The target is the urease accessory protein UreE from Sphingobacterium, possibly just one domain of it.

Target sequence: MLQVTDDNLALASAGLQEEQFCIEWFEAGRSLIKRKTVQGTALHLQRRNGKYLTDGQIIYQDADRYVRISTLPCTCMVLTAEDPAVIGDFCYDVGNRHLPVFCVGENAFGVAYDARLYEALASKFGAHLRLEKIKLLPHQALLYF

Starting minibinder: MNLEFVLKIFEFLIESFKVPEKKREKVEELLEDVADDLKDDGKDFVTKEEFEKLMREFEKILK

Predicted starting complex, target first:
Amino acid sequence: MLQVTDDNLALASAGLQEEQFCIEWFEAGRSLIKRKTVQGTALHLQRRNGKYLTDGQIIYQDADRYVRISTLPCTCMVLTAEDPAVIGDFCYDVGNRHLPVFCVGENAFGVAYDARLYEALASKFGAHLRLEKIKLLPHQALLYF
Amino acid sequence: MNLEFVLKIFEFLIESFKVPEKKREKVEELLEDVADDLKDDGKDFVTKEEFEKLMREFEKILK
């Protein structure tokens, strides 16, 4: 079992075996995560640097291997519109519900899937809204709660 | 909705629609006026009606 912090290390050498420490998007701000890597290494990750965990961050390295954070994709409701009023209305509506809105592409804005929210948003935004699997990353959010 | 979140939405809209620098100044003035009005009213939140008015003014600036 490894005890690690939220450092972001540079690879010391080529050829080391990569292990993946998977997180959900909403876990990027969690102070402690106790989980096995995909390869089976038990790891206790403690955040100490005041920053969110990022996809691709290397949190551990030794002579044999390194451990990289992998943010899992999730189903997202994605709004695409060319009219700024539609985008603004969407961002206001989702933000007023205290949910983060993410910039996920050119004129494309996402929020994590929830069935009840989807019913409301689909009714209001219609063809502007689609479902897509996306990695939601803290730097893409307007405000991250 | 608090003012900070509204400002973030507009920063995002400015970048997404590549608003020219000259028009950005007009948008900034609009947002400053809203911030001043909220301060005069003693509140830090923007109602849906106020936000919709902001969006209409923003669209006028884009034209």

Every structure and binding effect described here is predicted by computation, not measured in a laboratory.

In round 1, the starting design is our template, the best design so far. What does M1→F + L13→M do, at the binder's N-terminus and in helix 1?

Prediction: The pair is expected to be harmful, so the template stays. Binder M1 lies against target Y92, G95 and N96, and binder L13 against target P84 and I87. With a rigid ring at position 1 and an unbranched chain at 13, the binder cannot be placed reliably. Either change of shape could be responsible.

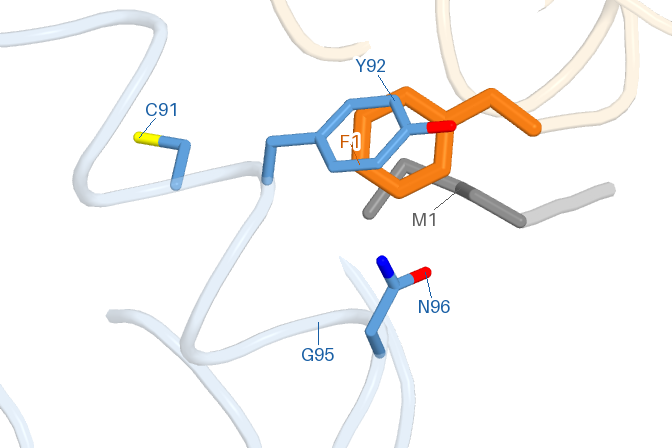
M1→F beside target C91, Y92, G95 and N96, with the old side chain gray, the new one orange and the target's residues blue. The close-ups each come from a single predicted structure, whose polar contacts are dashed; the text follows the consensus of the predictions, so the two can differ.

Round 2 alters helices 1 and 3. How does F5→D + F51→Y fare?

Prediction: Predicted affinity is much higher, and both mutations enter the template. Binder Y51 keeps the old ring's contacts with target G88 and Y92, while its hydroxyl adds hydrogen bonds to the backbone of G88 and D89. Binder F5 touched target G95, L142 and L143; the smaller D5 retains only L143. Elsewhere, binder M1 gains a backbone hydrogen bond to target N96 and binder V6 meets target Y92, although binder M55 leaves target P84 and G88. The hydroxyl is an attractive explanation, but neither mutation is tested alone.

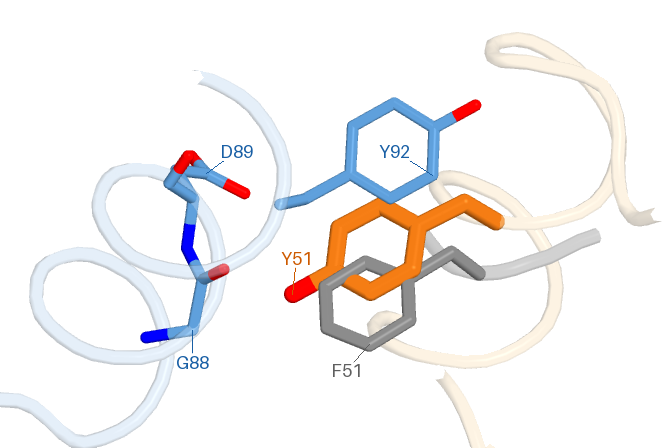
F51→Y with target G88, D89 and Y92.

What happens in round 3 with S16→K + K48→Q + Y51→K, one mutation in helix 1 and two in helix 3?

Prediction: The set is predicted to impair binding greatly and is dropped. Binder K16 gains hydrogen bonds to target E106 and N107, and binder Q48 keeps a backbone hydrogen bond to target Y92. Binder K51 forms a salt bridge with target D89, but loses the tyrosine's bonds to the target backbone and brings positive charge near target K124. Binder V6 and I9 also lose touch with target Y92. The new polar contacts apparently cannot repay these losses.

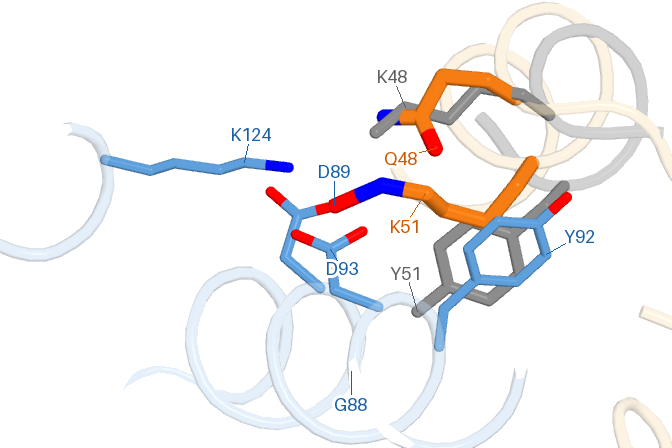
Y51→K + K48→Q among target G88, D89, Y92, D93 and K124.

Round 4 puts a ring into helix 1. What follows from L13→Y?

Prediction: Predicted affinity is far lower, and leucine stays. Binder L13 rests on the nonpolar side chains of target P84 and I87, whereas the tyrosine variant yields no dependable complex. A longer, rigid side chain with a polar tip probably fits this spot poorly.

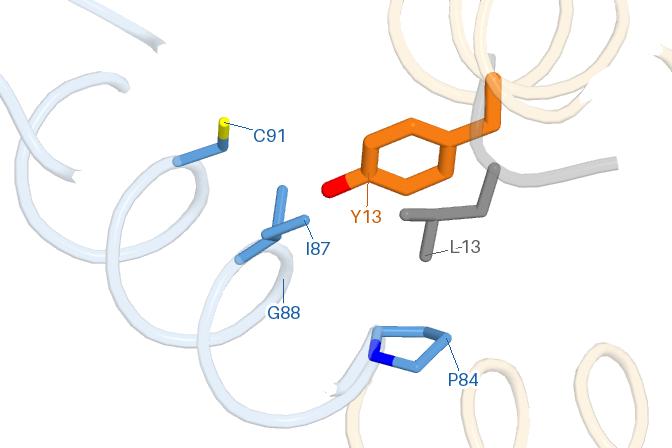
L13→Y near target P84, I87, G88 and C91.

And round 5, with M1→F + F12→I + F17→I at the N-terminus and along helix 1?

Prediction: These are predicted to be very harmful, and none is kept. In the template, binder F12 meets target F109 and L142, binder F17 covers target E82, P84 and I87, and binder M1 spans target Y92 and L143. The variant's position is too uncertain to read contacts from. M1→F has now appeared in two setbacks, but never alone, and losing two aromatic rings could matter as much.

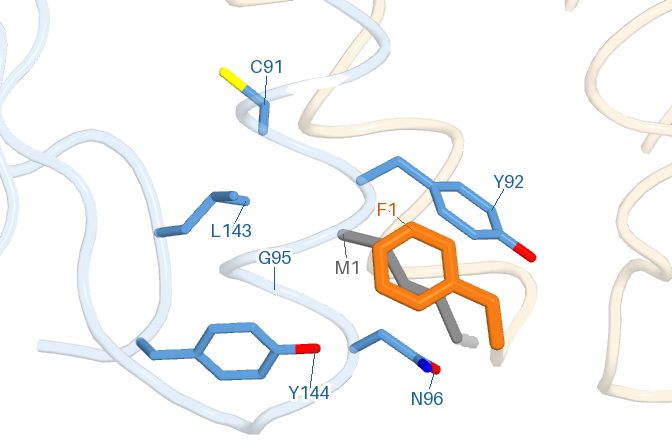
M1→F with target Y92, G95, N96, L143 and Y144.

Round 6 stays within helix 1. What would you expect of K8→R + F17→Y?

Prediction: Binding is predicted to be impaired, so the template stands. Binder R8 reaches target L142 as well as L143. Binder Y17 preserves the old ring's contacts and adds a hydrogen bond to the backbone of target E82. The only contact lost is between binder M1 and target L143, so the contacts do not readily explain the decline.

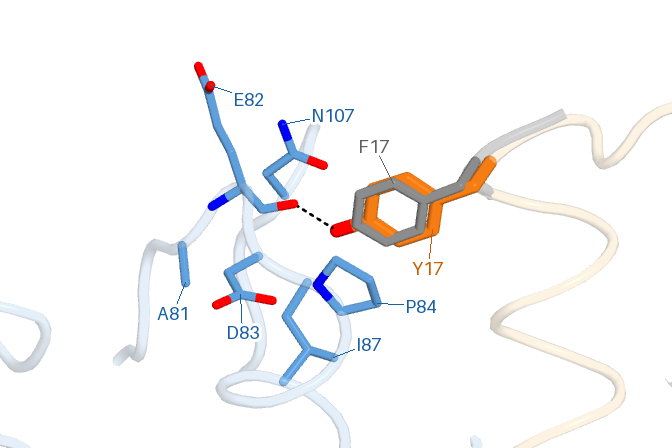
F17→Y beside target E82, P84 and I87.

In round 7, E59→M removes a charge from helix 3. Does it matter?

Prediction: The mutation is predicted to be helpful and joins the template. Binder E59 held a negative charge close to target D83, which is also negative. Methionine instead settles against target P84 and A85. The gain plausibly comes from both relieving repulsion and covering a small nonpolar patch.

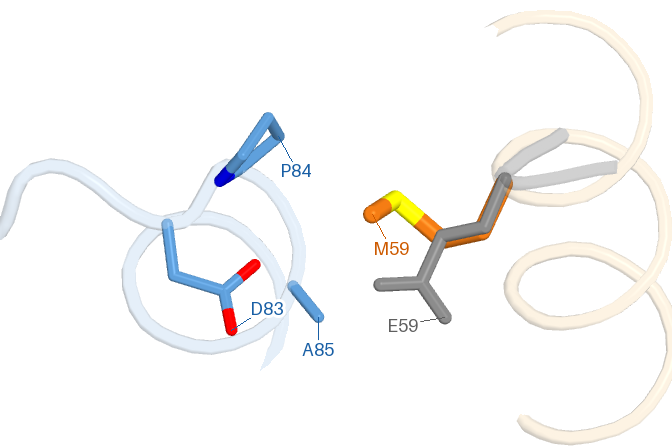
E59→M next to target D83, P84 and A85.

What does I9→S, in the middle of helix 1, do in round 8?

Prediction: It is predicted to be severely harmful and is discarded. Binder I9 presses against target C91 and Y92, and with serine no convincing bound arrangement emerges. A small polar side chain presumably leaves that hydrophobic contact unfilled, and may also support the helix less well.

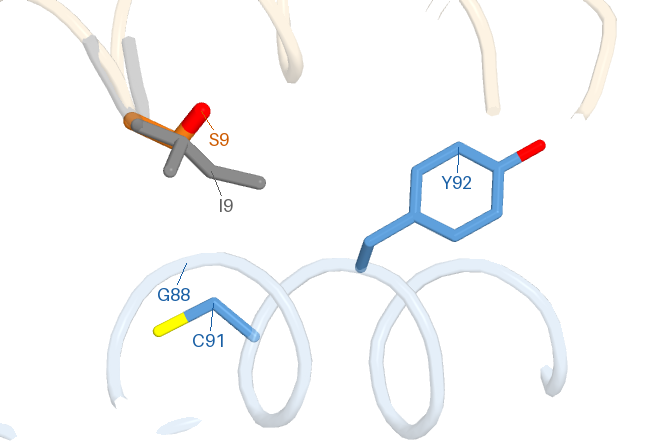
I9→S, with the variant laid onto the earlier design's pose, near target G88, C91 and Y92.

Round 9 reverses a charge on helix 2. What is the effect of D40→K?

Prediction: It is predicted to be harmless, with no gain to carry forward. Neither aspartate nor lysine at binder position 40 makes a lasting contact with the target, which probably explains why the charge matters so little.

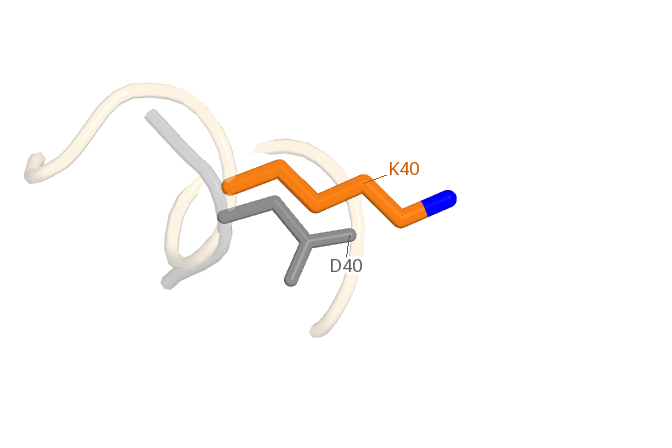
D40→K, with no target residue close enough to be drawn.

How does K48→Q, in helix 3, behave on its own in round 10?

Prediction: Predicted affinity is about the same, and the template keeps lysine. Both residues lie against target Y92 and share a backbone hydrogen bond with it. Glutamine removes the positive charge near target K124, and binder T47 gains a backbone hydrogen bond to target Y92, without clear benefit. This suggests that K48→Q alone does not account for round 3.

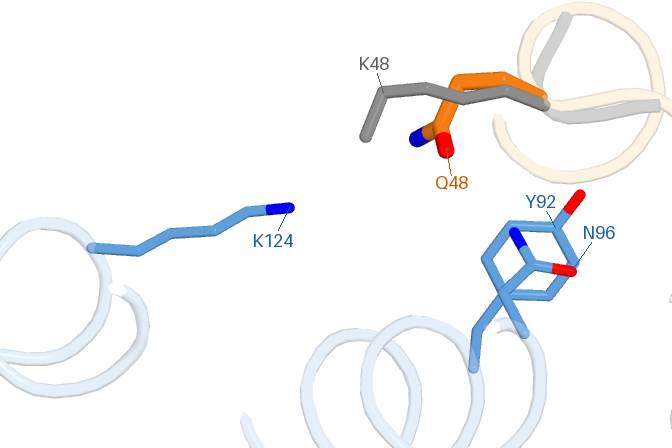
K48→Q with target Y92, N96 and K124.

Round 11 exchanges one nonpolar residue for another in helix 3. What comes of M59→L?

Prediction: The swap is predicted to be harmless, and methionine remains. Binder M59 rests on target P84 and A85, while the shorter leucine only grazes them. Since looser contact costs so little, the gain in round 7 may owe more to removing the negative charge than to methionine's particular shape.

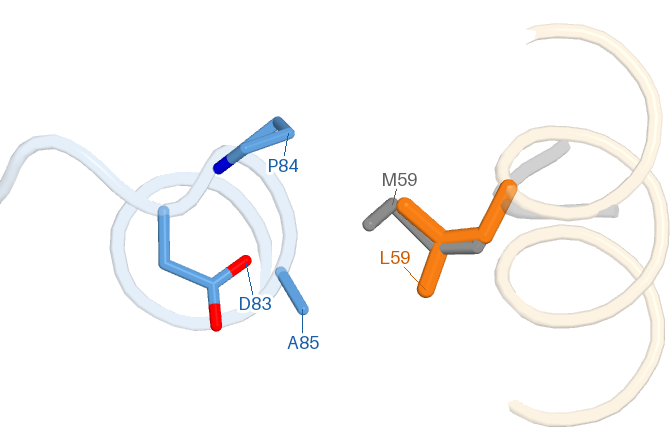
M59→L beside target D83, P84 and A85.

What about K8→R + E28→Q + E32→D, spread over helices 1 and 2, in round 12?

Prediction: Computed binding is essentially unchanged, as is the template. Binder K8 leans on target L143, whereas arginine just brushes L142, L143 and Y144 in that target loop. Binder positions 28 and 32 have no stable partner on the target before or after, so little changes at the interface.

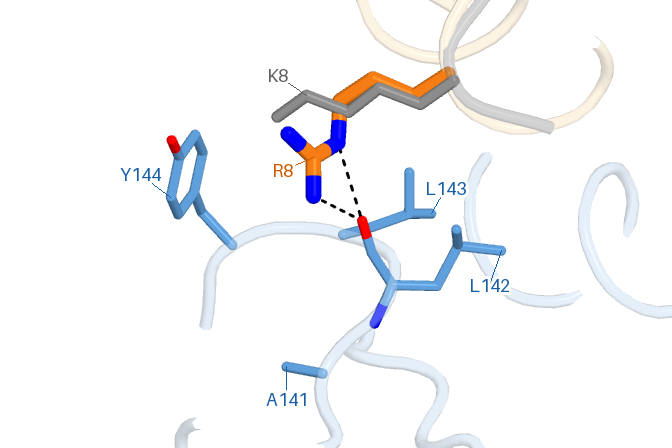
K8→R near target A141, L142, L143 and Y144.

Round 13 pairs a helix 1 mutation with one in the loop before helix 3. Where does F17→Y + T47→S lead?

Prediction: The pair is predicted to be harmless but no better, and is not adopted. Binder Y17 again hydrogen-bonds to the backbone of target E82. Binder S47 makes a backbone hydrogen bond to target Y92, which threonine only skimmed. Extra hydrogen bonds need not pay, perhaps because the same groups must give up bonds to water.

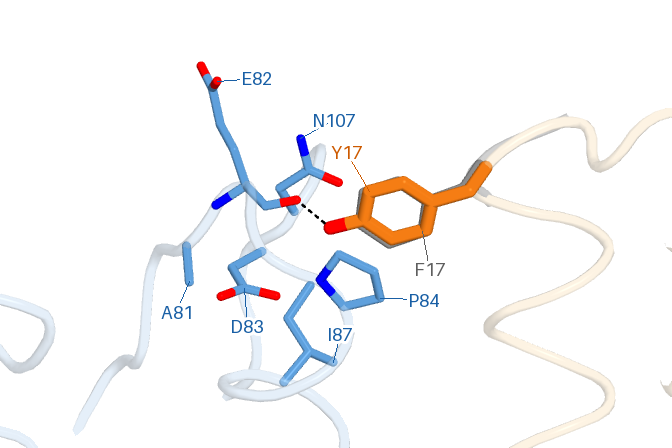
F17→Y among target E82, P84, I87 and N107.

In round 14, what results from M1→R + V46→W + F58→M, at the N-terminus, in that same loop and in helix 3?

Prediction: Predicted affinity is much lower, and the template is retained. Binder M1 and V46 both engaged target Y92, while binder F58 had only a glancing contact with target P84. The variant has no trustworthy placement. A new charge or a bulky ring near target Y92 could be disruptive, but the three effects cannot be separated.

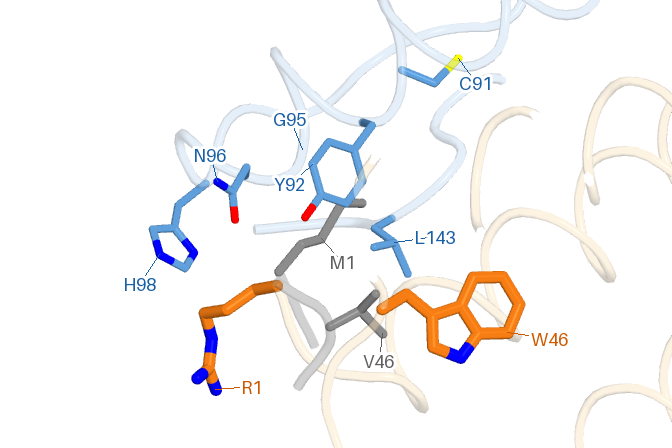
M1→R + V46→W around target Y92, G95, N96, H98 and L143.

Round 15 also changes the loop and helix 3. How does T47→V + Y51→R turn out?

Prediction: It is predicted to impair binding sharply and is set aside. Binder T47 hardly met the target, but binder Y51 lay against target D89 and Y92 and hydrogen-bonded to G88 and D89. No reliable complex is found for the variant. Together with round 3, this suggests that a positive side chain cannot replace the tyrosine, even beside an aspartate, though both rounds include other mutations.

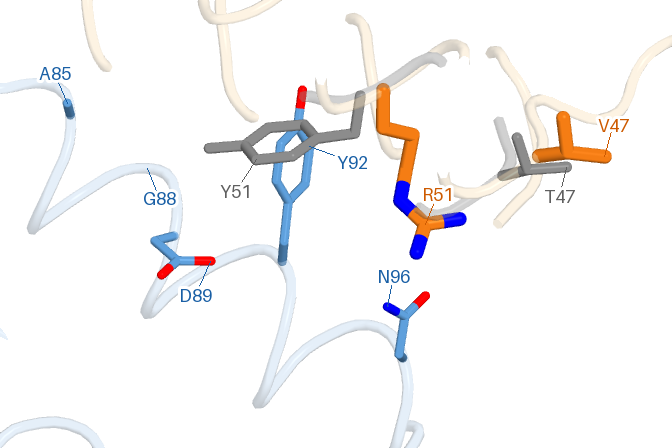
Y51→R + T47→V with target A85, G88, D89, Y92 and N96.

What does round 16 show for F17→M + K48→N, in helices 1 and 3?

Prediction: Predicted affinity holds about level, so neither mutation is taken up. Binder M17 keeps target P84 but loses E82 and I87. Binder N48 hydrogen-bonds to target Y92, while binder V46 loses its backbone bond there. Binder F58 and L62 now close in on target P84, which may compensate for the missing ring.

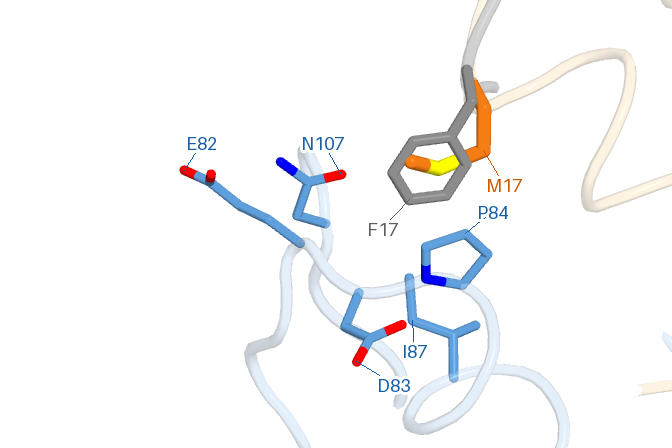
F17→M beside target E82, P84 and I87.

Round 17 places an aromatic residue in helix 3. What is your guess for M55→F?

Prediction: The mutation is predicted to be very harmful, and methionine stays. Binder M55 sits against target A85, and with phenylalanine the binder finds no well-defined position. A flexible chain can probably adapt to the close approach of the target helix, where a broad, rigid ring cannot.

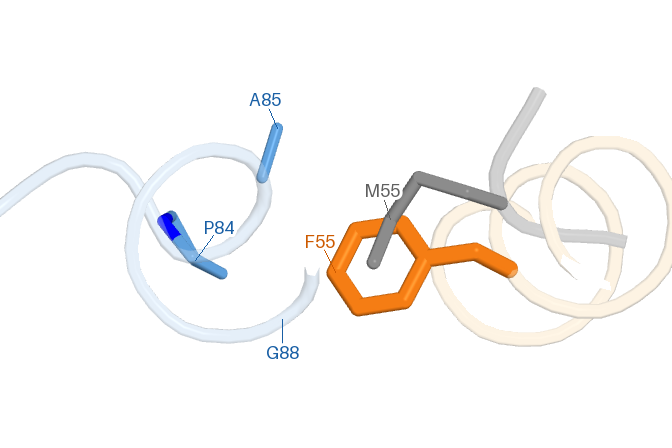
M55→F near target P84, A85 and G88.

In round 18, what do you make of F12→H + K48→Q + E52→D, across helices 1 and 3?

Prediction: The combination is predicted to improve binding and becomes the template. Binder H12 meets target F109 and L142 as phenylalanine did, with a smaller, more polar ring. Binder Q48 keeps its hold on target Y92, and binder T47 gains a backbone hydrogen bond there, while binder M1 loses some contact with target N96. Binder position 52 has no persistent target contact either way. K48→Q alone was neutral, so the other mutations or the combination probably matter, but the contacts do not settle which.

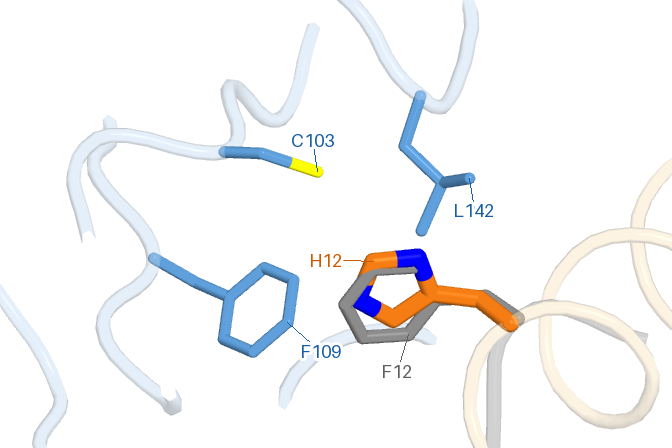
F12→H with target C103, F109 and L142.

This template is the best design overall. It carries F5→D + F12→H + K48→Q + F51→Y + E52→D + E59→M, its interface is modelled with confidence, and its predicted affinity is far higher than that of the start.

Final sequence: MNLEDVLKIFEHLIESFKVPEKKREKVEELLEDVADDLKDDGKDFVTQEEYDKLMREFMKILK

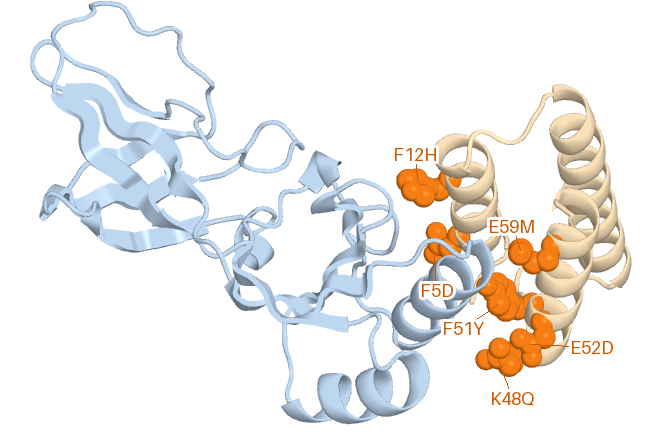
The whole final complex, with the target pale blue, the binder pale orange and side chains that differ from the start as orange spheres.

So what does this target want from a binder? The predictions favor close nonpolar cover of the target's helical stretch from P84 to N96, supplied by binder M1, V6, I9, L13 and M55. Single mutations make the clearest case for aliphatic side chains at 9 and 13 and a flexible one at 55. The predictions also favor tyrosine at binder 51, hydrogen-bonded to target G88 and D89, although that evidence comes from combined mutations. Binder residues 46 to 48 add backbone hydrogen bonds to target Y92, and binder 59 does better as a nonpolar residue than as an acid near target D83.

Around this core, the best design sets a ring at binder 12 against target F109 and L142, and binder D5 against target L143, with a hydrogen bond to target Y144. Binder positions 17 and 48 allow some variety, and the helix 2 positions tried seem indifferent. The predictions argue against aromatic bulk at binder 13 or 55 and a small polar residue at 9, and more tentatively against replacing M1 or putting a positive charge at 51. They favor preserving this fit over adding hydrogen bonds or salt bridges at its expense.